# Minibinder designs against the mannitol-specific phosphotransferase enzyme IIA component

The binder covered a surface of helices and loops, where hydrophobic side chains lay among charged and polar ones, on the mannitol-specific phosphotransferase enzyme IIA component from Actinomycetes. All structures and mutation effects described here were computed, and none was measured.

Target sequence: MADVLARNGIRLGLTAADKWDAIAQSGALLDELGAVDPGYAQTMVDRERSVTTYIGEGVAIPHGTDAARALVRRTTLGVLQFPDGVDWNGNTVTICVAIAAKGDEHVAVLSALARILMEPDQAHTLRTSSTADDVYDLLHSIGKGIDE

Starting design, a helical minibinder of 67 residues: NKVVELIKSYERQFRELGATKNADVFRDFLKYAYKYEGTPRAKRFAKVVHFIGDDAKQFIEQERRAQ

Predicted complex (target, then binder):
């Protein structure tokens, strides 16, 4: 059973100069976690340039283009919290959930995350948490429906 | 409405490709579409569906080309 989010993939108290810096940090985290091959971070930039990955409630979900699936070693989430906020086309983002997803798992992972974020209480918890454990408890179930 | 039609379209396309897990994801989205209809959350849900749909569309296009 794969756990797509580990506690060491949750980084709180970060700062970013702009959304591009936040996306770069998101890609660097996925790389640090061993989730991706080189070049994945650039595809995340390409994806945001095409259509924003801001999903509402102060959350963005940086992920690569569809072709970038070839650069993913294993389906992995990273969580980056920017308590001071990052401007995202006029919206303030305090949480990036970085996503690397293999094969056909992409849609399922996005959907599981989106369902959590559609609940205001859960989105609020994600934005305001001061501990990695609270973030982990909220999100760790996302990968359980996905076979490796 | 347009969101429901979009969800049904993606479900059908994934099922035609044999991607039953992805098709089931979109079938489940119909429940949320109806749950949020007429509420303040409907607009946010529509954005989520379009957002996921952009990735779904690229996946479908890639799979069809590979055939």
């Amino acid at each position: 059973m794969a756990d797509v989010l580990a506690r060491n993939g949750i980084r709180l108290g970060l700062t970013a100069a702009d959304k591009w810096d936040a996306i770069a940090q998101s890609g660097a985290l996925l790389d640090e976690l061993g989730a991706v091959d080189p070049g994945y971070a650039q595809t995340m930039v390409d994806r945001e340039r095409s259509v924003t990955t801001y999903i509402g409630e102060g959350v963005a979900i940086p992920h690569g283009t569809d072709a970038a699936r070839a650069l993913v070693r294993r389906t992995t989430l990273g969580v980056l919290q920017f308590p001071d906020g990052v401007d995202w086309n006029g919206n303030t983002v305090t949480i990036c959930v970085a996503i690397a997803a293999k094969g056909d798992e992409h849609v399922a992972v996005l959907s599981a995350l989106a369902r959590i974020l559609m609940e205001p209480d859960q989105a609020h918890t994600l934005r305001t948490s001061s501990t990695a454990d609270d973030v982990y408890d909220l999100l760790h179930s996302i990968g359980k429906g996905i076979d490796e | 409405n347009k969101v429901v039609e979009l969800i049904k379209s993606y479900e059908r396309q994934f099922r035609e490709l044999g991607a039953t897990k992805n098709a089931d994801v979109f079938r489940d989205f119909l429940k949320y579409a109806y749950k949020y209809e007429g509420t303040p959350r409907a607009k946010r849900f529509a954005k989520v569906v379009h957002f996921i749909g952009d990735d779904a569309k690229q996946f479908i296009e890639q799979e069809r080309r590979a055939q």

Each design was made from the best design so far and compared with it. Mutations were carried forward only where stated.

## 1. R41K+Q58E

The R41K+Q58E variant was predicted to bind about as tightly as the starting design. On binder helix 3, Lys41 kept the salt bridge to target Glu119 and rested against Met118 instead of Pro120. Binder Glu58 hydrogen-bonded to the backbone of target Asp66, which glutamine had only grazed. Either positive side chain seemed adequate at position 41.

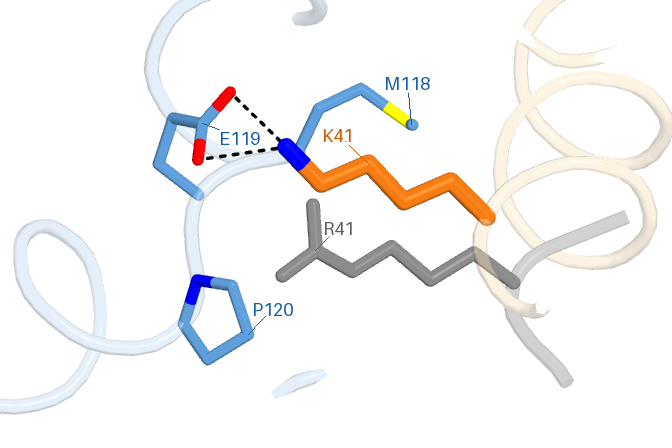
R41K beside target Met118, Glu119 and Pro120, with the old side chain gray, the new one orange and target residues blue. Here and below, any dashes link polar atoms that lie close in one sampled model; some don't hold up in repeat predictions, and the text doesn't count them.

## 2. F14K+F51L

Far weaker binding was computed for F14K+F51L, and the variant could not be placed reliably. Binder Phe51, on helix 3, had lain against target Thr53, Ile55 and Ile61, while Phe14, on helix 1, had skimmed target Val107. Leucine may have covered the hydrophobic patch less fully, or lysine may have disturbed the binder's fold.

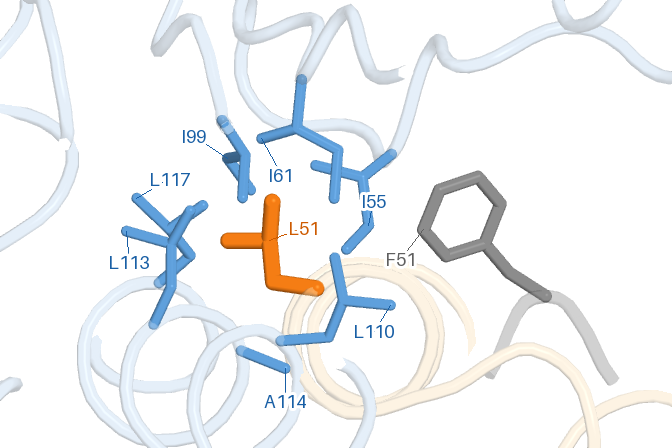
F51L laid onto the earlier design's pose, near target Ile55, Ile61 and Leu110.

## 3. Y32E+D55H

Y32E+D55H made the modelled binder less sticky and left its pose uncertain. Binder Asp55, on helix 3, had formed a salt bridge with target Arg47 and a hydrogen bond with His63; Tyr32, on helix 2, had leaned on target Arg115. Removing the negative charge facing Arg47 was a plausible cost, though neither mutation was tried alone.

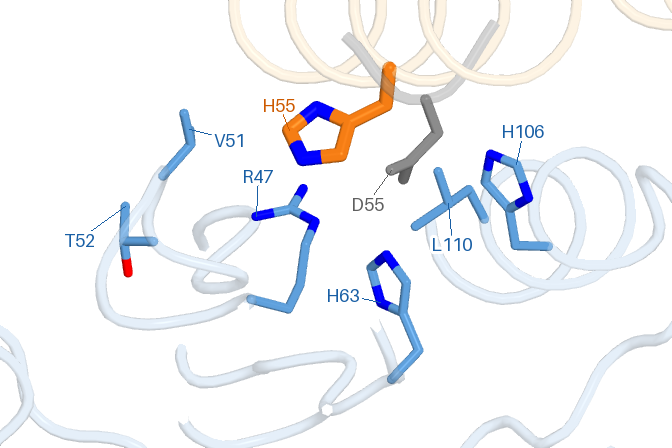
D55H near target Arg47, His63 and Leu110.

## 4. V25W+R41F

V25W+R41F was expected to come out behind the best design so far. No dependable complex emerged. Tryptophan may have been too bulky where binder Val25, on helix 2, had met target Ala108, and phenylalanine could not replace the salt bridge from binder Arg41 to target Glu119.

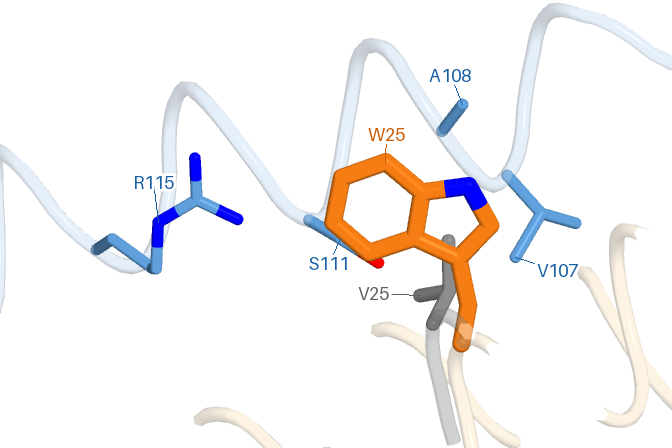
V25W beside target Val107, Ala108 and Ser111.

## 5. F26Q+F59K

With F26Q+F59K, the binder appeared in prediction to bind less tightly, and its placement was unresolved. Binder Phe26, on helix 2, had covered target Val107, and Phe59, on helix 3, had rested on target Arg69 and Asp104. Exchanging both rings for polar side chains probably sacrificed useful packing.

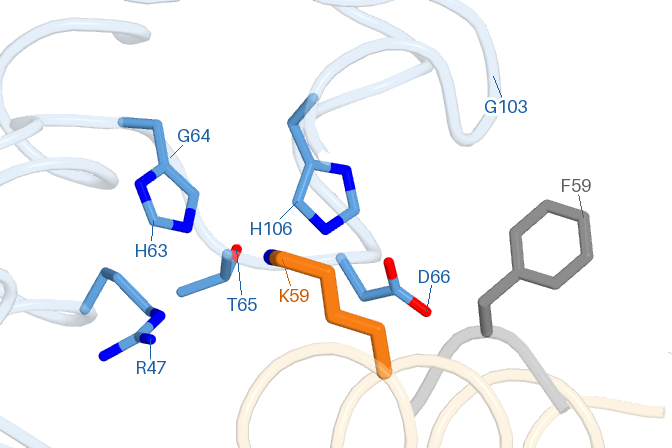
F59K near target Asp66, Gly103 and His106.

## 6. D55E+F59Y

D55E+F59Y was predicted to roughly preserve affinity. Binder Glu55 retained the salt bridge to target Arg47 and the hydrogen bond to His63, while binder Tyr59 met target Arg69 and Asp104 as phenylalanine had. Conserving the charge and the ring was apparently enough to maintain the interface.

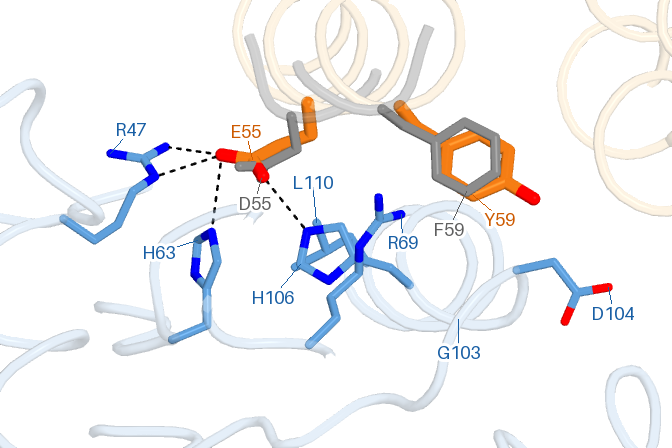
D55E+F59Y with target Arg47, His63, Arg69 and Asp104.

## 7. N22D+I52M

The modelled N22D+I52M complex held together less tightly than that of the best design so far, with no trustworthy pose. Binder Asn22, on helix 2, had hydrogen-bonded to the backbone of target Asp104, where another aspartate might be repelled. On binder helix 3, flexible methionine may also have fitted target Leu110 less well than Ile52.

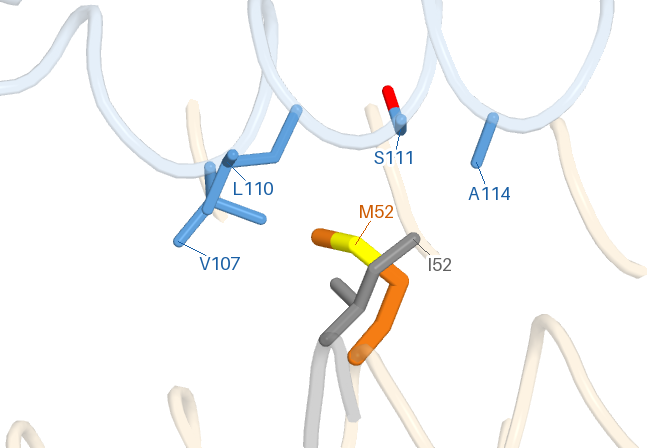
I52M near target Leu110, Ser111 and Ala114.

## 8. Y32L+V48H

Computed binding was essentially unaltered by Y32L+V48H. Binder Leu32 still lay against target Arg115, suggesting that a ring was dispensable there. On binder helix 3, His48 pressed against target Ala114 and Met118, which valine had scarcely reached, but the fuller contact brought no net gain.

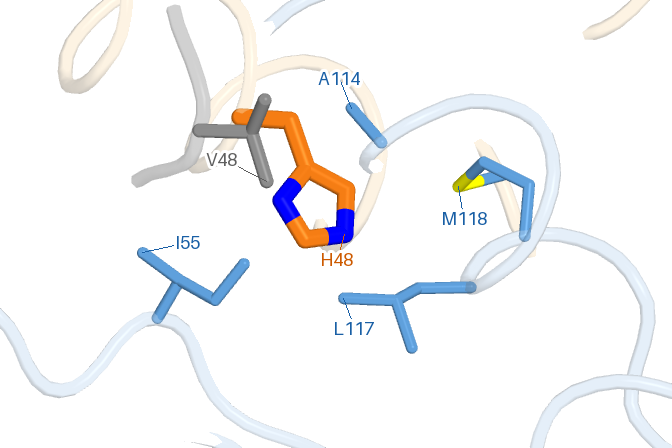
V48H facing target Ile55, Ala114, Leu117 and Met118.

## 9. V25I+F29L

V25I+F29L left the modelled binder about as sticky as before. Binder Ile25 reached target Val107 as well as Ala108. Further along helix 2, Leu29 kept phenylalanine's contact with target Arg115 but lost Ser111, and binder Gln62 gained a hydrogen bond to target Arg69. Modest hydrophobic exchanges seemed tolerated here.

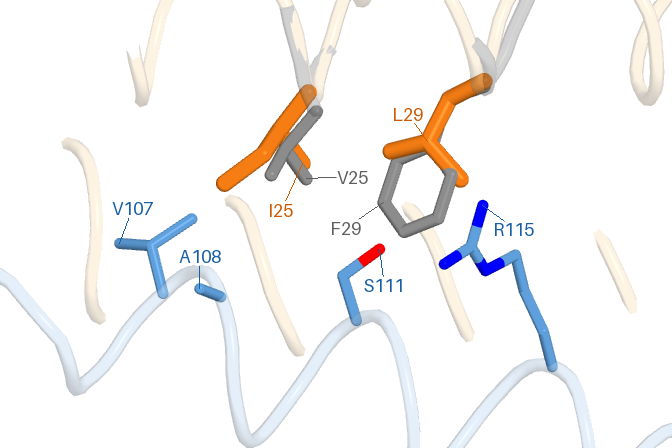
V25I+F29L along target Val107, Ala108, Ser111 and Arg115.

## 10. V25W+I52E

V25W+I52E was expected to fall far behind the best design so far, and it yielded no reliable pose. Glutamate put a charge where binder Ile52 had met hydrophobic target Leu110. The earlier design containing V25W had suffered less, so burying this charge was a likely, though unproven, additional penalty.

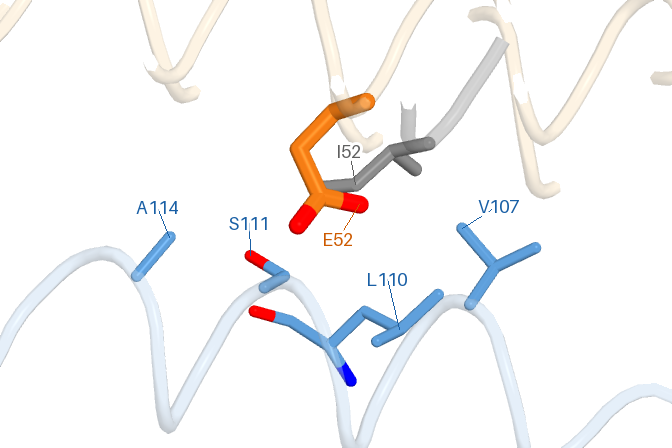
I52E near target Val107, Leu110 and Ala114.

## 11. V48Y+F59L

With V48Y+F59L, the binder was predicted to bind far more tightly, and both mutations were carried forward. Where valine had only brushed the surface, binder Tyr48 spread across target Ile55, Ala114, Leu117 and Met118. Binder Leu59 kept target Arg69 and exchanged Asp104 for Gly103 and His106, while binder Val25 gained target Val107. Better filling of the hydrophobic patch probably helped, but the credit belonged to the pair.

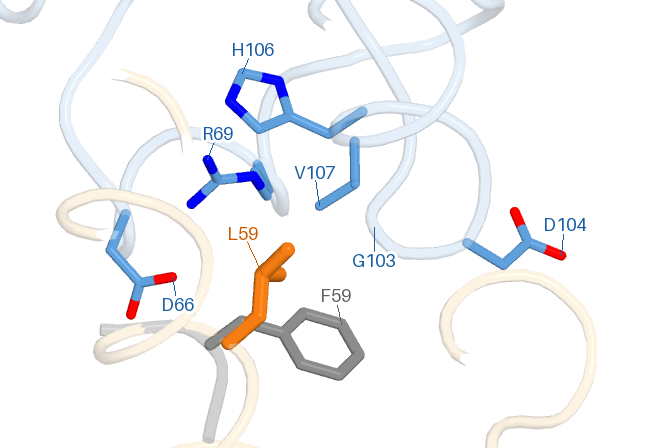
F59L among target Arg69, Gly103, Asp104 and His106.

## 12. F29M+Y48L

F29M+Y48L was classed in prediction as affinity-preserving. Binder Leu48 held target Ala114 and Met118 but lost Ile55 and Leu117, and binder Met29 made only glancing contacts. Binder Leu59 left target Arg69, while binder Arg44 gained a hydrogen bond to the backbone of target Ile55, perhaps compensating. Tyrosine did not seem essential at position 48.

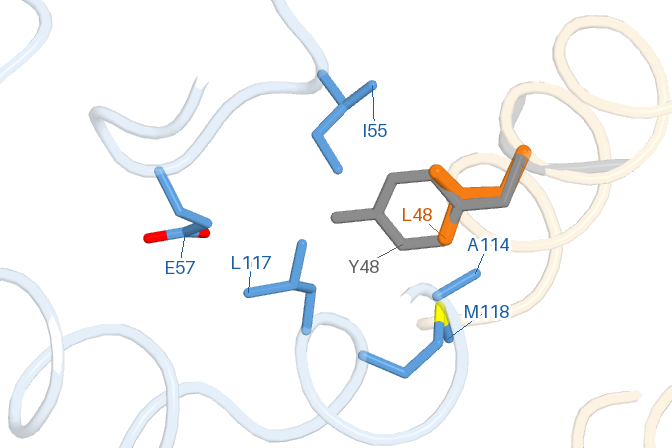
Y48L facing target Ile55, Ala114, Leu117 and Met118.

## 13. F26H+Y48L

The F26H+Y48L variant was predicted to bind far less tightly than the best design so far. Binder His26 lost phenylalanine's hold on target Val107, whereas Leu48 still met target Ile55, Ala114 and Met118. Losses elsewhere included the salt bridge from binder Arg41 to target Glu119. Since Y48L had been tolerated alongside F29M, the more polar ring at position 26 was the likelier cause.

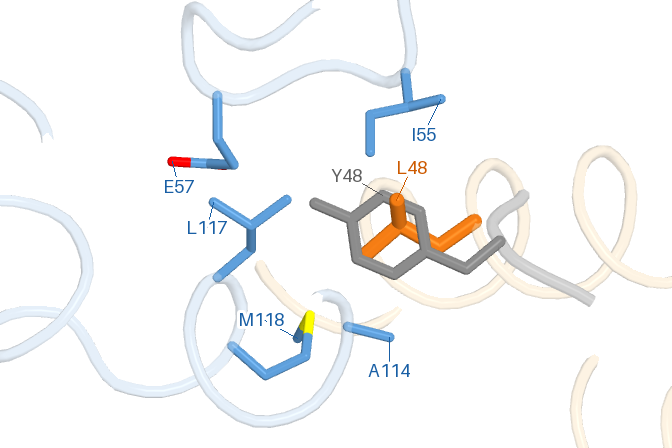
Y48L with target Ile55, Glu57, Ala114 and Met118.

## 14. N22F+K31R

Much weaker binding was computed for N22F+K31R. Binder Phe22 settled on target Asp104 and Val107, which asparagine had touched lightly, while position 31, also on helix 2, made no lasting contact with either side chain. Binder Val25 lost target Ala108, and Phe26 lost target Val107, suggesting that the new ring displaced its neighbours.

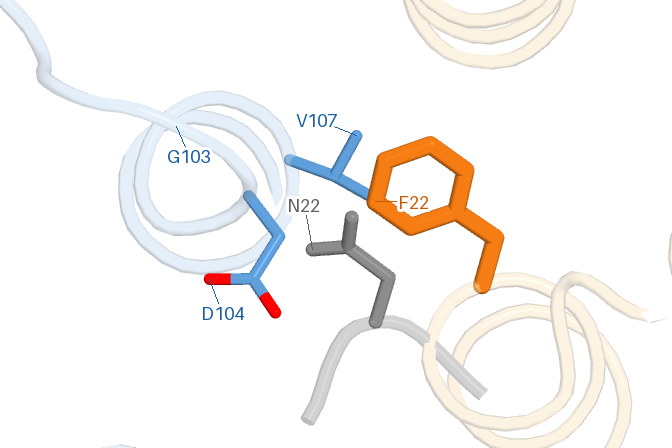
N22F beside target Gly103, Asp104 and Val107.

## 15. Y36M+Q58K

Y36M+Q58K rendered the modelled binder far less sticky. On binder helix 2, Tyr36 had covered target Met118 and hydrogen-bonded to Glu119; methionine merely grazed Met118. Binder Lys58 gained a salt bridge to target Asp66, but binder Asp55 now sat close to that like charge and lost its bonds to target Arg47 and His63. The losses apparently outweighed the new ion pair.

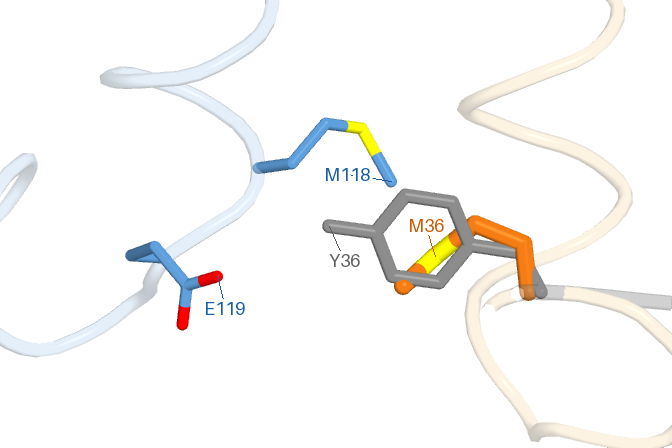
Y36M beside target Met118 and Glu119.

## 16. D54Y+Q62S

D54Y+Q62S was expected to come out ahead of the best design so far, and both helix 3 mutations were kept. Binder Asp54 had lacked a stable contact, whereas tyrosine lay against target Arg47 and Val51 and hydrogen-bonded to Ser50. Binder Ser62 turned a faint contact with target Asp66 into a hydrogen bond. Either addition could have contributed.

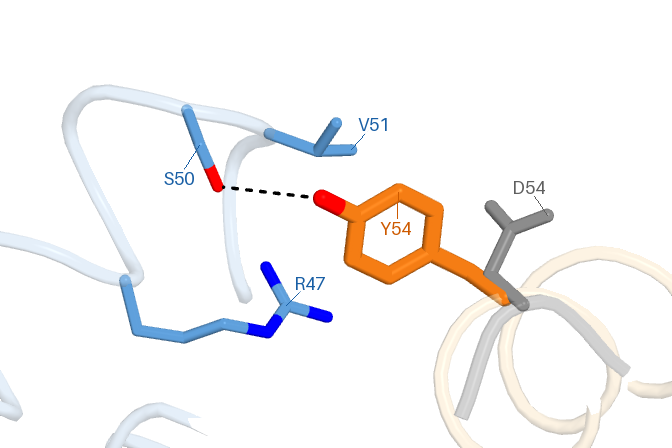
D54Y with target Arg47, Ser50 and Val51.

## 17. Q58I+L59V

With Q58I+L59V, the modelled binder appeared to bind less tightly. Binder Ile58 stayed against target Asp66, but Val59 lost leucine's contact with target Gly103 and only skimmed Asp66 and Val107. Valine may have been too short, and two beta-branched residues may have destabilized the helix.

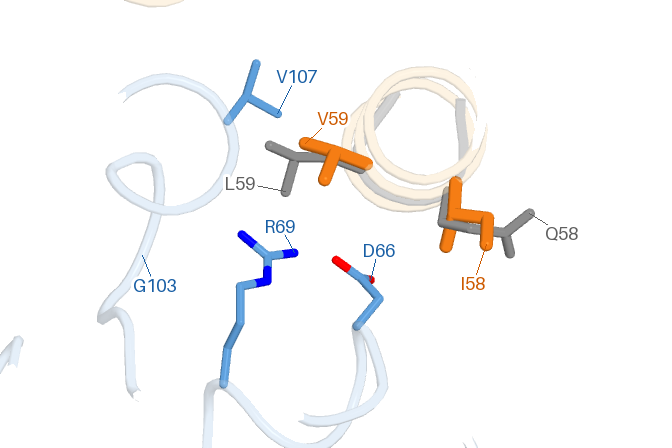
Q58I+L59V near target Asp66, Arg69, Gly103 and Val107.

## 18. F29L+E63K

F29L+E63K was predicted to enhance affinity, and both mutations were carried forward. On binder helix 3, Lys63 formed a salt bridge with target Asp104, where glutamate had found no steady partner. Binder Leu29 loosened the contact with target Ser111, while binder Lys47 and Tyr48 gained polar bonds to target Glu57. F29L had earlier been part of a neutral pair, making the charge reversal the more probable contributor.

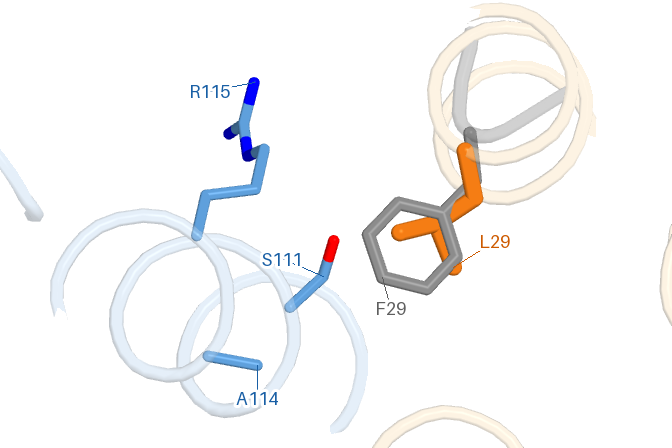
F29L near target Ser111, Ala114 and Arg115.

## 19. N22E+F51L

The N22E+F51L complex was predicted to be less tightly bound than that of the best design so far. Binder Leu51 kept target Thr53, Ile55 and Ile61 but lost target Tyr54 and His63, and the bonds from binder Lys47 and Tyr48 to target Glu57 disappeared. Binder Glu22 pressed against target Asp104 and Val107. Reduced coverage and neighbouring negative charges were both plausible costs.

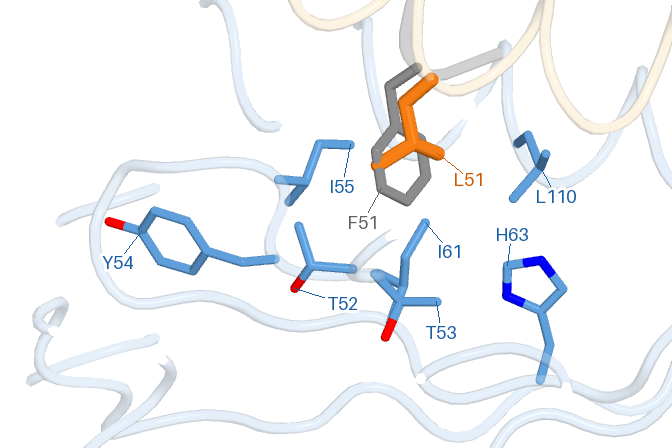
F51L among target Thr53, Tyr54, Ile55, Ile61 and His63.

## What the target wants from a binder

Design 18 was the best overall. It carried F29L+V48Y+D54Y+F59L+Q62S+E63K and was predicted to bind far better than the start, with a confidently modelled interface.

Final sequence: NKVVELIKSYERQFRELGATKNADVFRDLLKYAYKYEGTPRAKRFAKYVHFIGYDAKQLIESKRRAQ

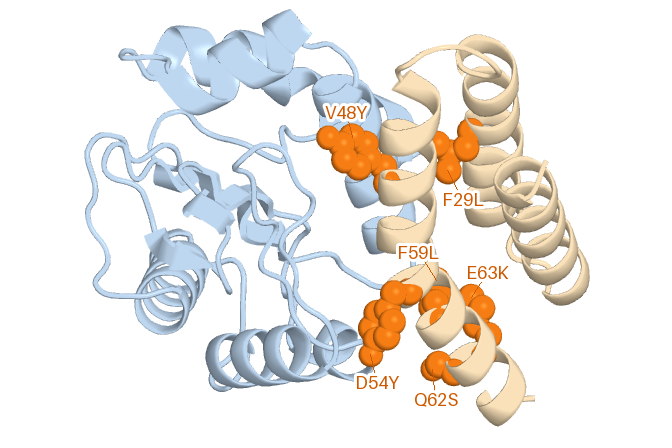
The whole final complex, with the target pale blue, the binder pale orange and side chains differing from the start as orange spheres.

The predictions favored a hydrophobic centre on binder helix 3: tyrosine or leucine at position 48 against target Ala114 and Met118, Phe51 over target Ile55 and Ile61, and Ile52 on target Leu110. Binder helix 2 supported it with Phe26 on target Val107, valine or isoleucine at position 25 on target Ala108, and Tyr36 on target Met118. Binder positions 29 and 32 tolerated other hydrophobic side chains.

Around that centre, they favored complementary charges: an acid at binder position 55 for target Arg47 and His63, a base at 41 for target Glu119, and lysine at 63 for target Asp104. Binder Tyr54, Leu59 and Ser62 completed the rim.

The predictions disfavored designs with bulky or acidic residues at binder position 22, tryptophan at 25, polar residues at 26, leucine at 51, methionine or glutamate at 52, or a broken salt bridge to target Arg47. Because mutations always came in pairs, each single-position preference remained an inference.